Side-chain swaps in a minibinder against TsaE

The target was the bacterial tRNA threonylcarbamoyladenosine biosynthesis protein TsaE.

Target sequence: MKKEFELELDNLTILIDELKKIIEKENSVVILRGDLASGKTTLVKNYVKSLGLNDLVTSPTFSLQAIYSNHIFHYDVYNKTLNEFISLGMLEEFEKNGVHFVEWGDEKLEILLNDYGYRVILIEIEKKDNKRLYKINA

Starting binder sequence: MSKEERIDAEIEAILRVAVTEGLALGMDVNEVAHAFVKVAKKYLHYVAEKEGLSDREIRRYIRKHVRLLKKEFRRKKAEQQ

Predicted complex (target, then binder):
Amino acid sequence: MKKEFELELDNLTILIDELKKIIEKENSVVILRGDLASGKTTLVKNYVKSLGLNDLVTSPTFSLQAIYSNHIFHYDVYNKTLNEFISLGMLEEFEKNGVHFVEWGDEKLEILLNDYGYRVILIEIEKKDNKRLYKINA
Amino acid sequence: MSKEERIDAEIEAILRVAVTEGLALGMDVNEVAHAFVKVAKKYLHYVAEKEGLSDREIRRYIRKHVRLLKKEFRRKKAEQQ
């Protein structure tokens, strides 16, 4: 399934609602791709807020993982190769029930997770002046 | 035997062959897992076509048995030492 949304960064309700429909309570890995400042972390913030949660959402670039309200997992793999990520035991983290947002996940990670039977959703974010183009592939 | 038990048994047979042959060929655990998943997916898609399985069920069988494969591979590799 492929869908595109051109949205202002402060108005992501339609995107978040569609993402929730795609997830449909299945344990899912959402890979976020886009350049620096494209809005990857803001998407996670909006998702957390849409559930009525008050967690502070920041990219876990150095800690590798943040957990919000015990069921939203947030990863940043910018500084890690796939092999380093696996060596740290991060694949086992995806078994935890919930929604897993992975900033900077590459094609190799996407293929590996699909091969191992995870529900993988790819969201690519492109800057468009004062808007963002969101491309969902699931 | 239930449908679930039969499917588990068939996938476990594929798993054990993949581990045994992979170790004999000097493959690492990830190479064995990829080879296993290729064969297991063909079997599961065949079952899905003939008897019905959702994509979600197929993903669950794959995840379960990849986990078991890694455990079995590590156990058998330790026995070689």

All structures and binding effects described here came from computation, not from measurement.

The first trial took the starting binder as its baseline and swapped Arg59 to Tyr and Arg63 to Leu, both on helix 3. Arg59 had formed a salt bridge with target Glu26 and rested against Gly117 and the like-charged Arg119. Arg63 had hydrogen-bonded to the backbone of target Gly117 and touched Tyr118. Once the swaps were introduced, the predicted interaction weakened, and they were dropped. No reliable binding pose emerged. Lost polar contacts were a plausible cause, though neither swap could be singled out.

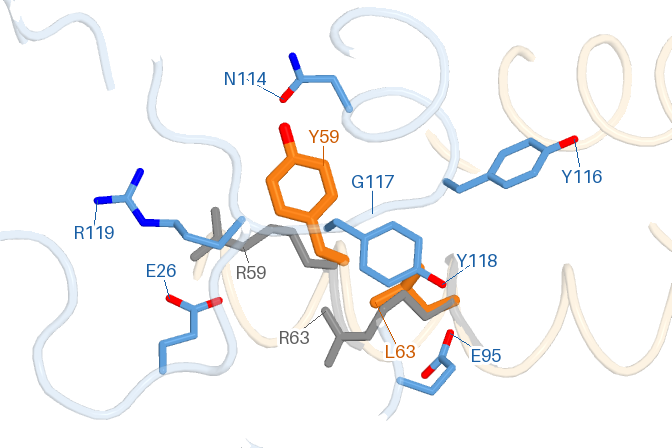
Arg59 to Tyr and Arg63 to Leu are overlaid on the baseline pose near target Glu26, Gly117 and Tyr118, with old side chains gray, new ones orange and target residues blue. These views use one predicted model apiece and draw its polar contacts as dashes; the text goes by what most predictions agree on, which may be fewer bonds.

The second trial swapped Asn30 to Val and Lys41 to Gly on helix 2. Asn30 had hydrogen-bonded to target Tyr116, while Lys41 only grazed target Asn114 and Asp115. In short, the prediction for the pair was worse binding, and the baseline stood. The variant could not be placed with confidence. Valine cannot make the side-chain hydrogen bond and glycine tends to loosen helices, so either might have contributed.

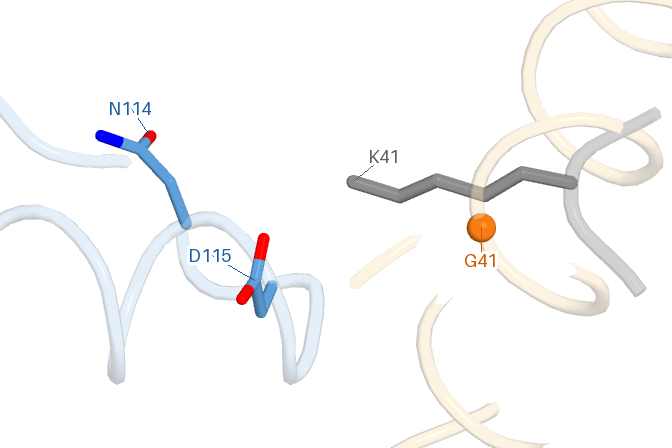
Lys41 to Gly is overlaid on the baseline pose beside target Asn114 and Asp115.

The third trial swapped Arg67 to Met on helix 3, where the arginine had formed a salt bridge with target Glu95. When this was applied, predicted binding stayed about flat, and the swap was not kept. Methionine still lay against Glu95, while binder Arg63 lost its packing against target Gly117. The salt bridge apparently added little.

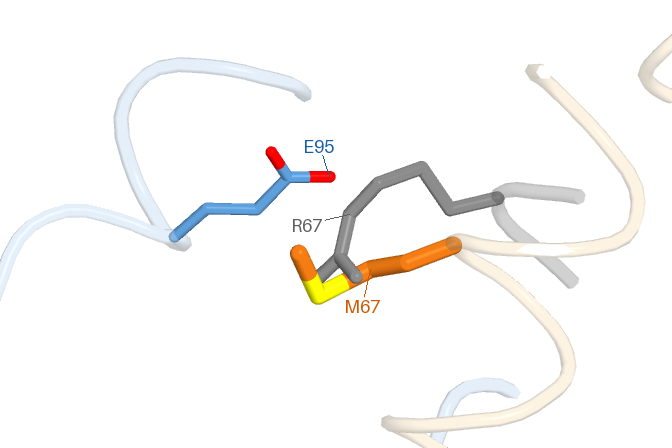
Arg67 to Met is shown beside target Glu95.

The fourth trial swapped Arg63 to Glu, reversing the charge of the residue that met target Gly117 and Tyr118. Under this swap, modelled affinity moved downward, and arginine stayed. No dependable pose was found. Glutamate cannot donate a hydrogen bond to a backbone carbonyl, and nearby target Glu95 may also have repelled it.

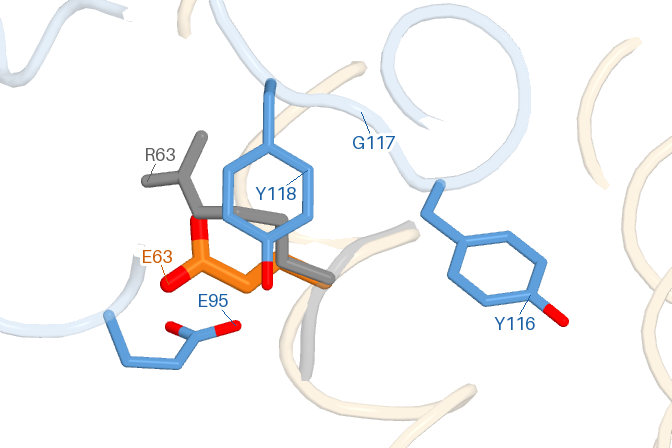
Arg63 to Glu is overlaid on the baseline pose near target Glu95, Gly117 and Tyr118.

The fifth trial swapped Asn30 to Met, replacing a hydrogen-bond partner of target Tyr116. The computed verdict was essentially unchanged binding, so the baseline remained. Methionine nestled against target Leu112 and Tyr116, and binder Lys70 gained a salt bridge with target Glu92. These contacts may have offset the missing hydrogen bond.

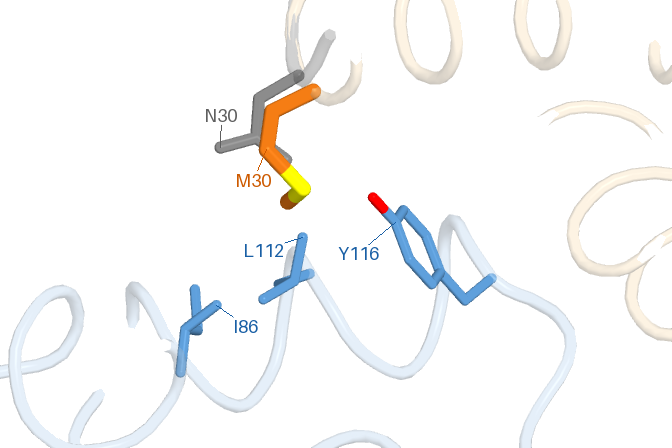
Asn30 to Met is shown with target Ile86, Leu112 and Tyr116.

The sixth trial swapped Lys50 to Asn, at a helix 2 position with no lasting target contact. The swap was expected to leave binding much as it was, and was not retained. Asparagine found no steady partner either, which probably explained the indifference.

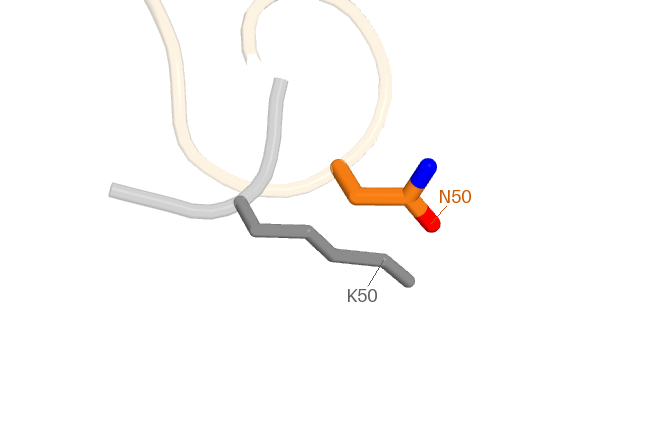
Lys50 to Asn is shown with no target residue close enough to draw.

The seventh trial swapped Arg59 to Val, at the position that paired with target Glu26 and touched Gly117 and Arg119. Once valine was introduced, the modelled interaction weakened, and the swap was discarded. The complex had no well-defined pose. Arginine's reach and charge seemed to be worth more than any relief from repulsion by target Arg119.

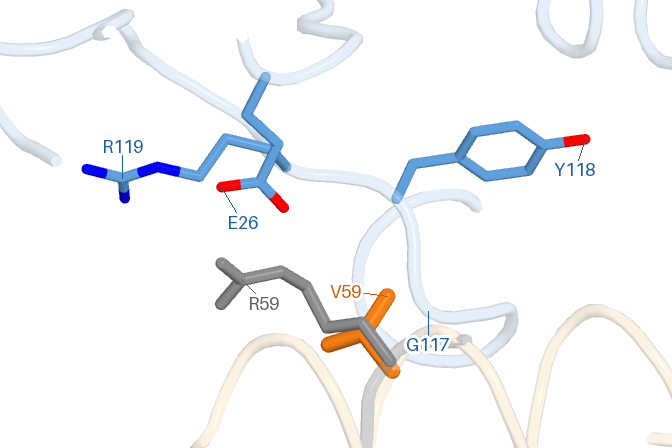
Arg59 to Val is overlaid on the baseline pose near target Glu26, Gly117 and Arg119.

The eighth trial swapped Arg56 to Tyr on helix 3, where arginine had leaned on target Glu26. The short version was little or no predicted change, and the baseline held. Tyrosine kept that contact, binder Lys41 settled against target Asp115, and binder Lys70 and Arg74 formed salt bridges with target Glu92. Binder Asn30 and Lys70 lost their contacts with target Tyr116, so gains and losses may have cancelled.

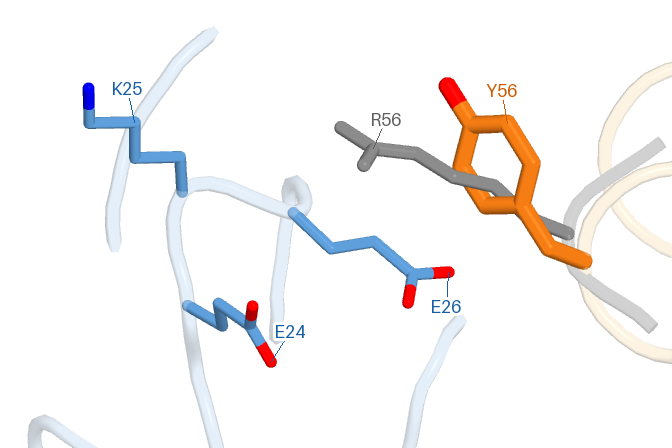
Arg56 to Tyr is shown with target Glu24, Lys25 and Glu26.

The ninth trial swapped Val37 to His and Arg63 to Val. Val37, on helix 2, had rested on target Asp115, and Arg63 on target Gly117 and Tyr118. With both applied, predicted binding went down, and neither was kept. No trustworthy pose remained. Losing Arg63 might have sufficed, as in the fourth trial, leaving the histidine's effect unknown.

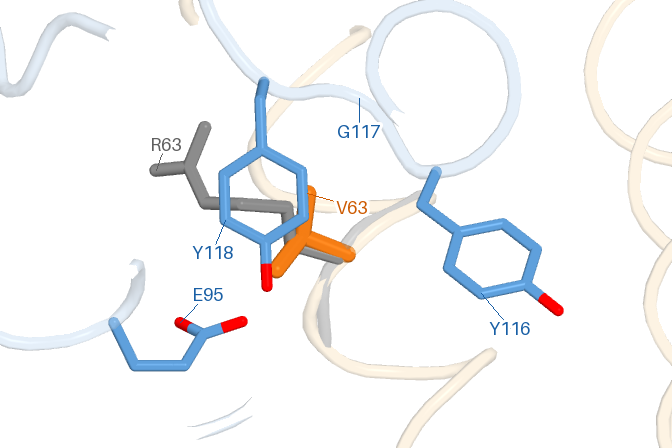
Arg63 to Val is overlaid on the baseline pose near target Tyr116, Gly117 and Tyr118.

The tenth trial swapped Ala33 to Arg and Arg63 to His. Ala33, on helix 2, had sat against target Tyr116, while Arg63 bonded to the backbone of the adjacent Gly117. Under these swaps, computed affinity fell, and the baseline stood. The binder's placement became uncertain. Arginine may have crowded the target tyrosine, or histidine may have been too short to reach the backbone.

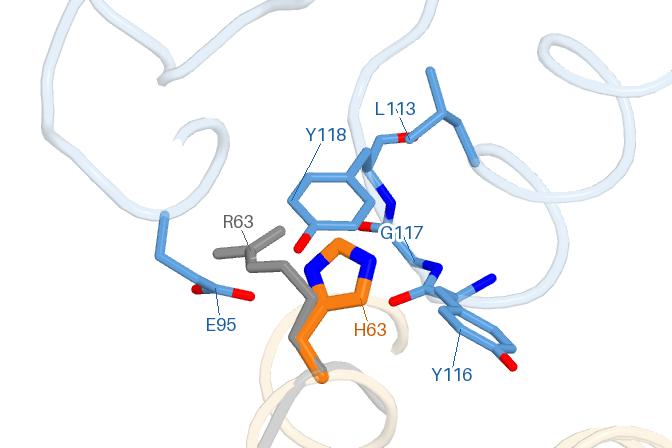
Arg63 to His is overlaid on the baseline pose near target Glu95, Tyr116, Gly117 and Tyr118.

The eleventh trial swapped Val66 to Phe on helix 3, another contact with target Tyr116. The predicted verdict was about the same binding, and valine stayed. Phenylalanine still touched Tyr116, and binder Arg63 gained a salt bridge with target Glu95. However, binder Asn30 and Lys70 let go of Tyr116, and binder His34 lost its hydrogen bond to target Asp115. The ring seemed to be accommodated by rearrangement, without net benefit.

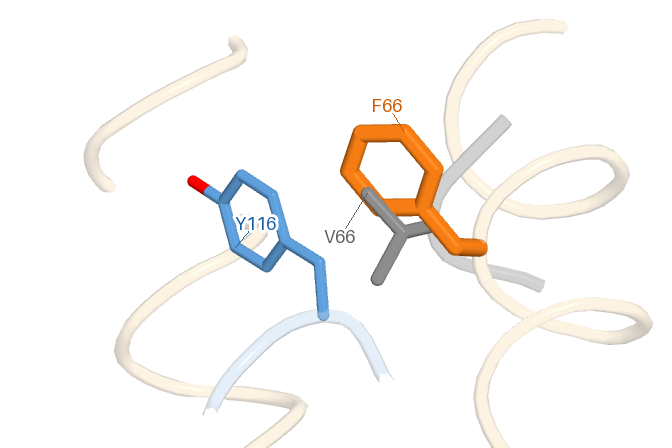
Val66 to Phe is shown beside target Tyr116.

The twelfth trial swapped Lys41 to Asn, where lysine had only brushed target Asn114 and Asp115. The swap was expected to improve binding greatly, and the variant became the baseline. Asn41 hydrogen-bonded to the backbone of Asp115. Target Tyr116 gained a backbone hydrogen bond with binder His34 and packing from binder Val37, while losing its contacts with binder Asn30 and Lys70. Lys70 paired with target Glu92 instead, and His34 gave up its bond to Asp115. The short amide probably let helix 2 seat more snugly.

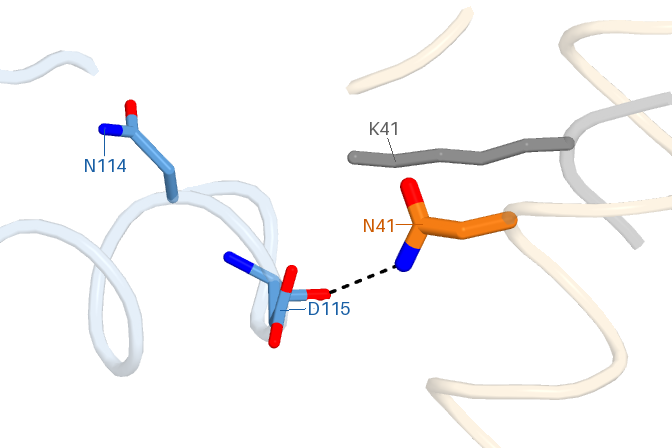
Lys41 to Asn is shown with target Asn114 and Asp115.

The thirteenth trial swapped Ala33 to Tyr and Arg59 to Asn. Ala33 had touched target Tyr116, and Arg59 had bridged to target Glu26. Once both were introduced, the predicted interaction weakened sharply, and they were rejected. No convincing pose emerged. Crowding at position 33 and the lost salt bridge were both plausible causes, but the trial could not separate them.

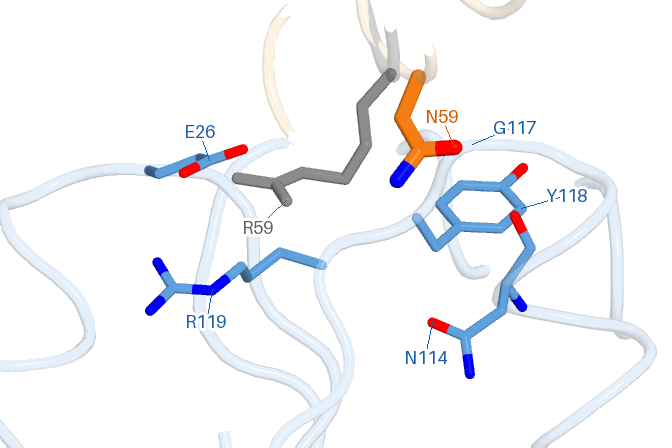
Arg59 to Asn is overlaid on the baseline pose near target Glu26, Gly117 and Arg119.

The fourteenth trial swapped Glu12 to Leu on helix 1, which at that position had no persistent target contact. In brief, better binding was predicted, and Leu12 joined Asn41 in the baseline. Leucine made no steady contact either, so the interface did not explain the gain. An effect on the binder's own fold was one possibility.

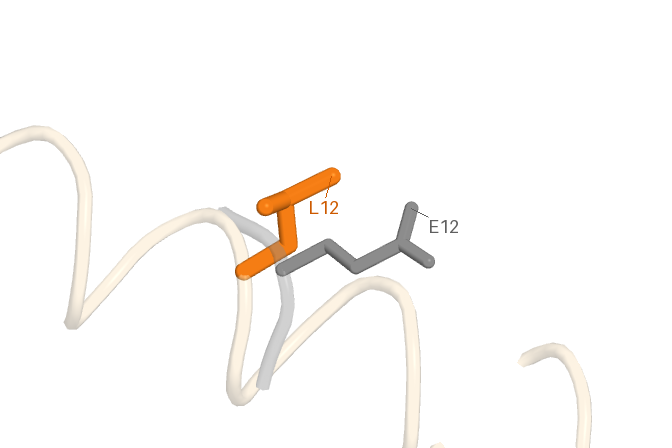
Glu12 to Leu is shown with no target residue near enough to appear.

The fifteenth trial swapped Asn41 to Lys, restoring the original residue where asparagine had bonded to the backbone of target Asp115. When this was applied, modelled binding went far down, so Asn41 stayed. Lysine made a salt bridge with Asp115 and a hydrogen bond to the backbone of target Asn114. Yet binder Asn30 came away from target Ile86, and target Tyr116 lost both its backbone bond with binder His34 and its packing with Val37. The longer side chain apparently made attractive local contacts at the expense of the rest of helix 2.

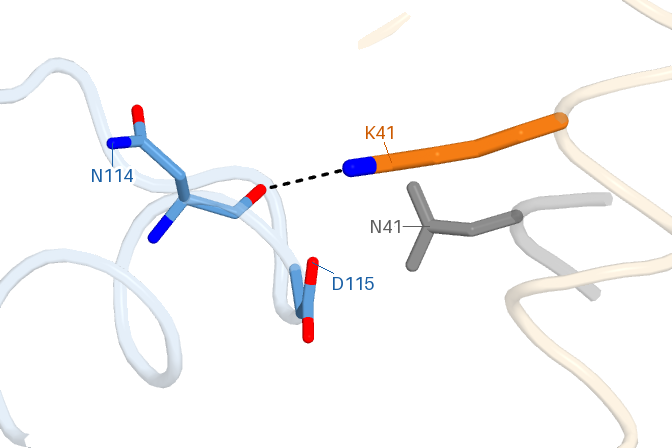
Asn41 to Lys is shown with target Asn114 and Asp115.

The sixteenth trial swapped Asn41 to His and Arg56 to Gln. Asn41 had held the backbone of target Asp115, while Arg56 now only skimmed target Glu26. Under this pair, predicted affinity moved steeply downward, and neither was adopted. Gln56 lay against Glu26, and His41 rested on Asp115 and kept the backbone bond, but the same helix 2 contacts vanished as with lysine. That echo suggested bulk at position 41 as the problem, although Gln56 could not be excluded.

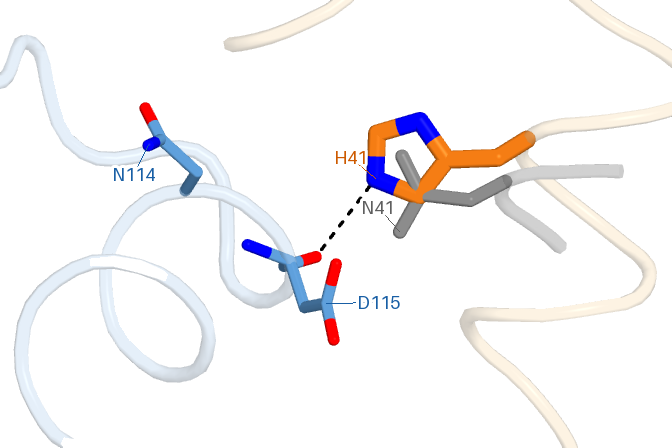
Asn41 to His is shown with target Asn114 and Asp115.

The seventeenth trial swapped Ala33 to Ser and His34 to Met. Both residues had engaged target Tyr116, the first by packing and the second through a backbone hydrogen bond. The computed verdict was improved binding, and both swaps entered the baseline. The earlier contacts survived, Ser33 added a hydrogen bond to Tyr116, and Met34 lay across target Leu112 and Tyr116. A small hydroxyl and a flexible nonpolar chain plausibly suited this partly polar, partly greasy patch, though their separate shares were unknown.

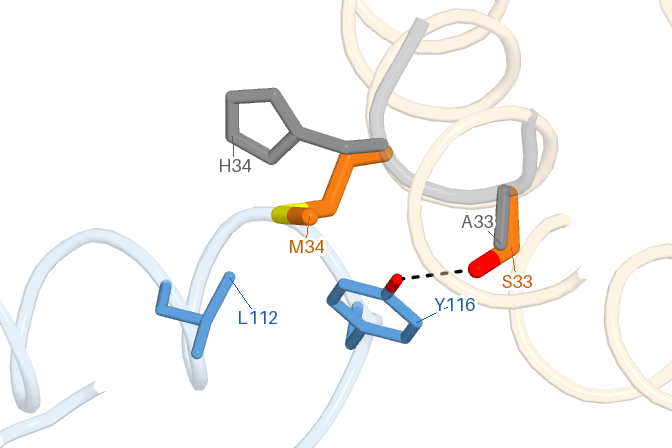
Ala33 to Ser and His34 to Met are shown with target Leu112 and Tyr116.

The eighteenth trial swapped Asn41 to Lys and Arg56 to Glu. Asn41 had bonded to the backbone of target Asp115, and in this baseline Arg56 formed a salt bridge with target Glu26. The pair was expected to weaken binding greatly, and the baseline was retained. No pose could be assigned reliably. Lys41 had already been costly alone, and a glutamate facing Glu26 may have added repulsion.

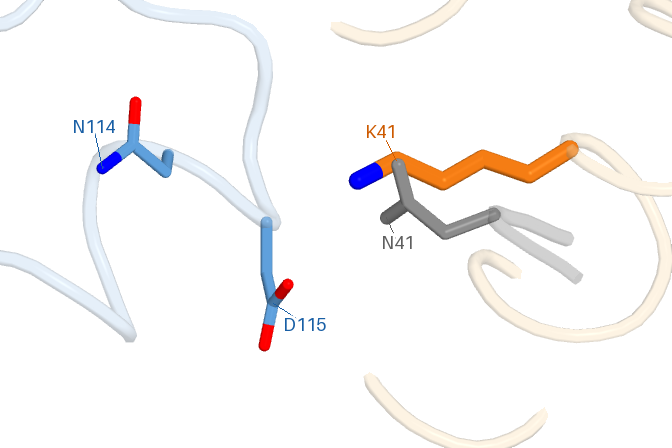
Asn41 to Lys is shown beside target Asn114 and Asp115.

The nineteenth trial swapped Lys77 to Leu, at a helix 3 position lacking any stable target contact. Once it was introduced, the predicted interaction persisted roughly unaltered, and the swap was not carried forward. Leucine likewise had no regular partner, suggesting that the position lay outside the interface.

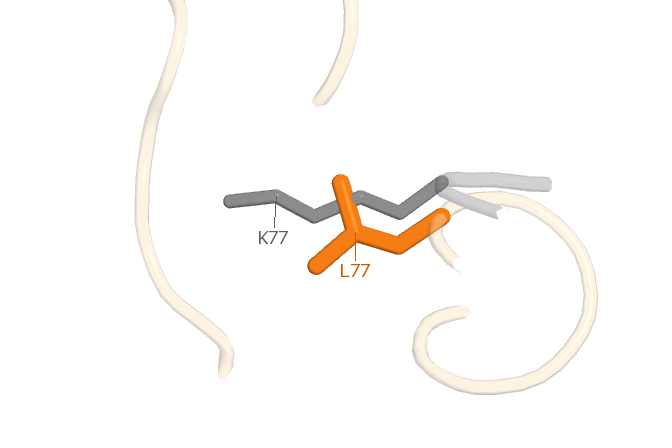
Lys77 to Leu is shown with no target residue close enough to include.

The best design came from the seventeenth trial and carried Glu12 to Leu, Ala33 to Ser, His34 to Met and Lys41 to Asn. It was predicted to bind far better than the starting binder, with a confidently modelled interface.

Final binder sequence: MSKEERIDAEILAILRVAVTEGLALGMDVNEVSMAFVKVANKYLHYVAEKEGLSDREIRRYIRKHVRLLKKEFRRKKAEQQ

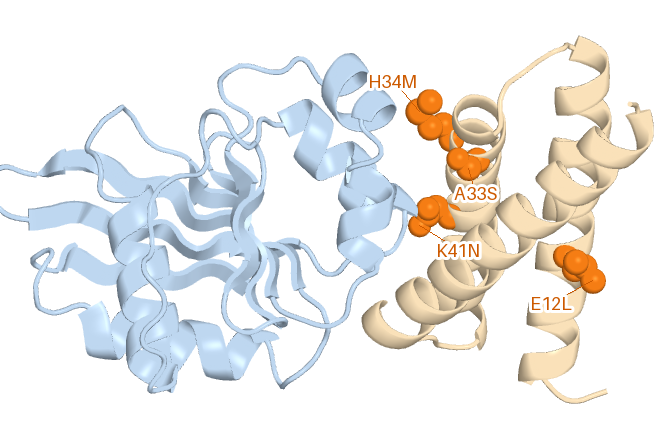
The final complex is shown with the target pale blue, the binder pale orange and the side chains that differ from the start as orange spheres.

The predictions favored a binder that surrounded target Tyr116 and hydrogen-bonded to the neighboring backbone. On binder helix 2, the clearest preference was for a short, neutral amide at position 41, facing the backbone of target Asp115. Small Ser33 and nonpolar Met34 were favored as a pair, and they joined binder Val37, Ile62 and Val66 around the tyrosine. Away from the interface, leucine was preferred to glutamate at position 12 for reasons the contacts did not reveal.

On helix 3, the predictions favored long, positive arginines at position 59, reaching target Glu26, and position 63, reaching target Glu95, Tyr118 and the Tyr116 backbone. Further salt bridges linked binder Lys38, Arg56, Arg67 and Lys70 to target Asp115, Glu26, Glu95 and Glu92, respectively. Binder Tyr56 and Met67 were tolerated in the starting design, as were Met30 and Phe66. The changes to avoid were replacing Arg59 or Arg63 and putting lysine at position 41. On the weaker evidence of paired swaps, the predictions also disfavored histidine or glycine at 41 and bulky residues at 33.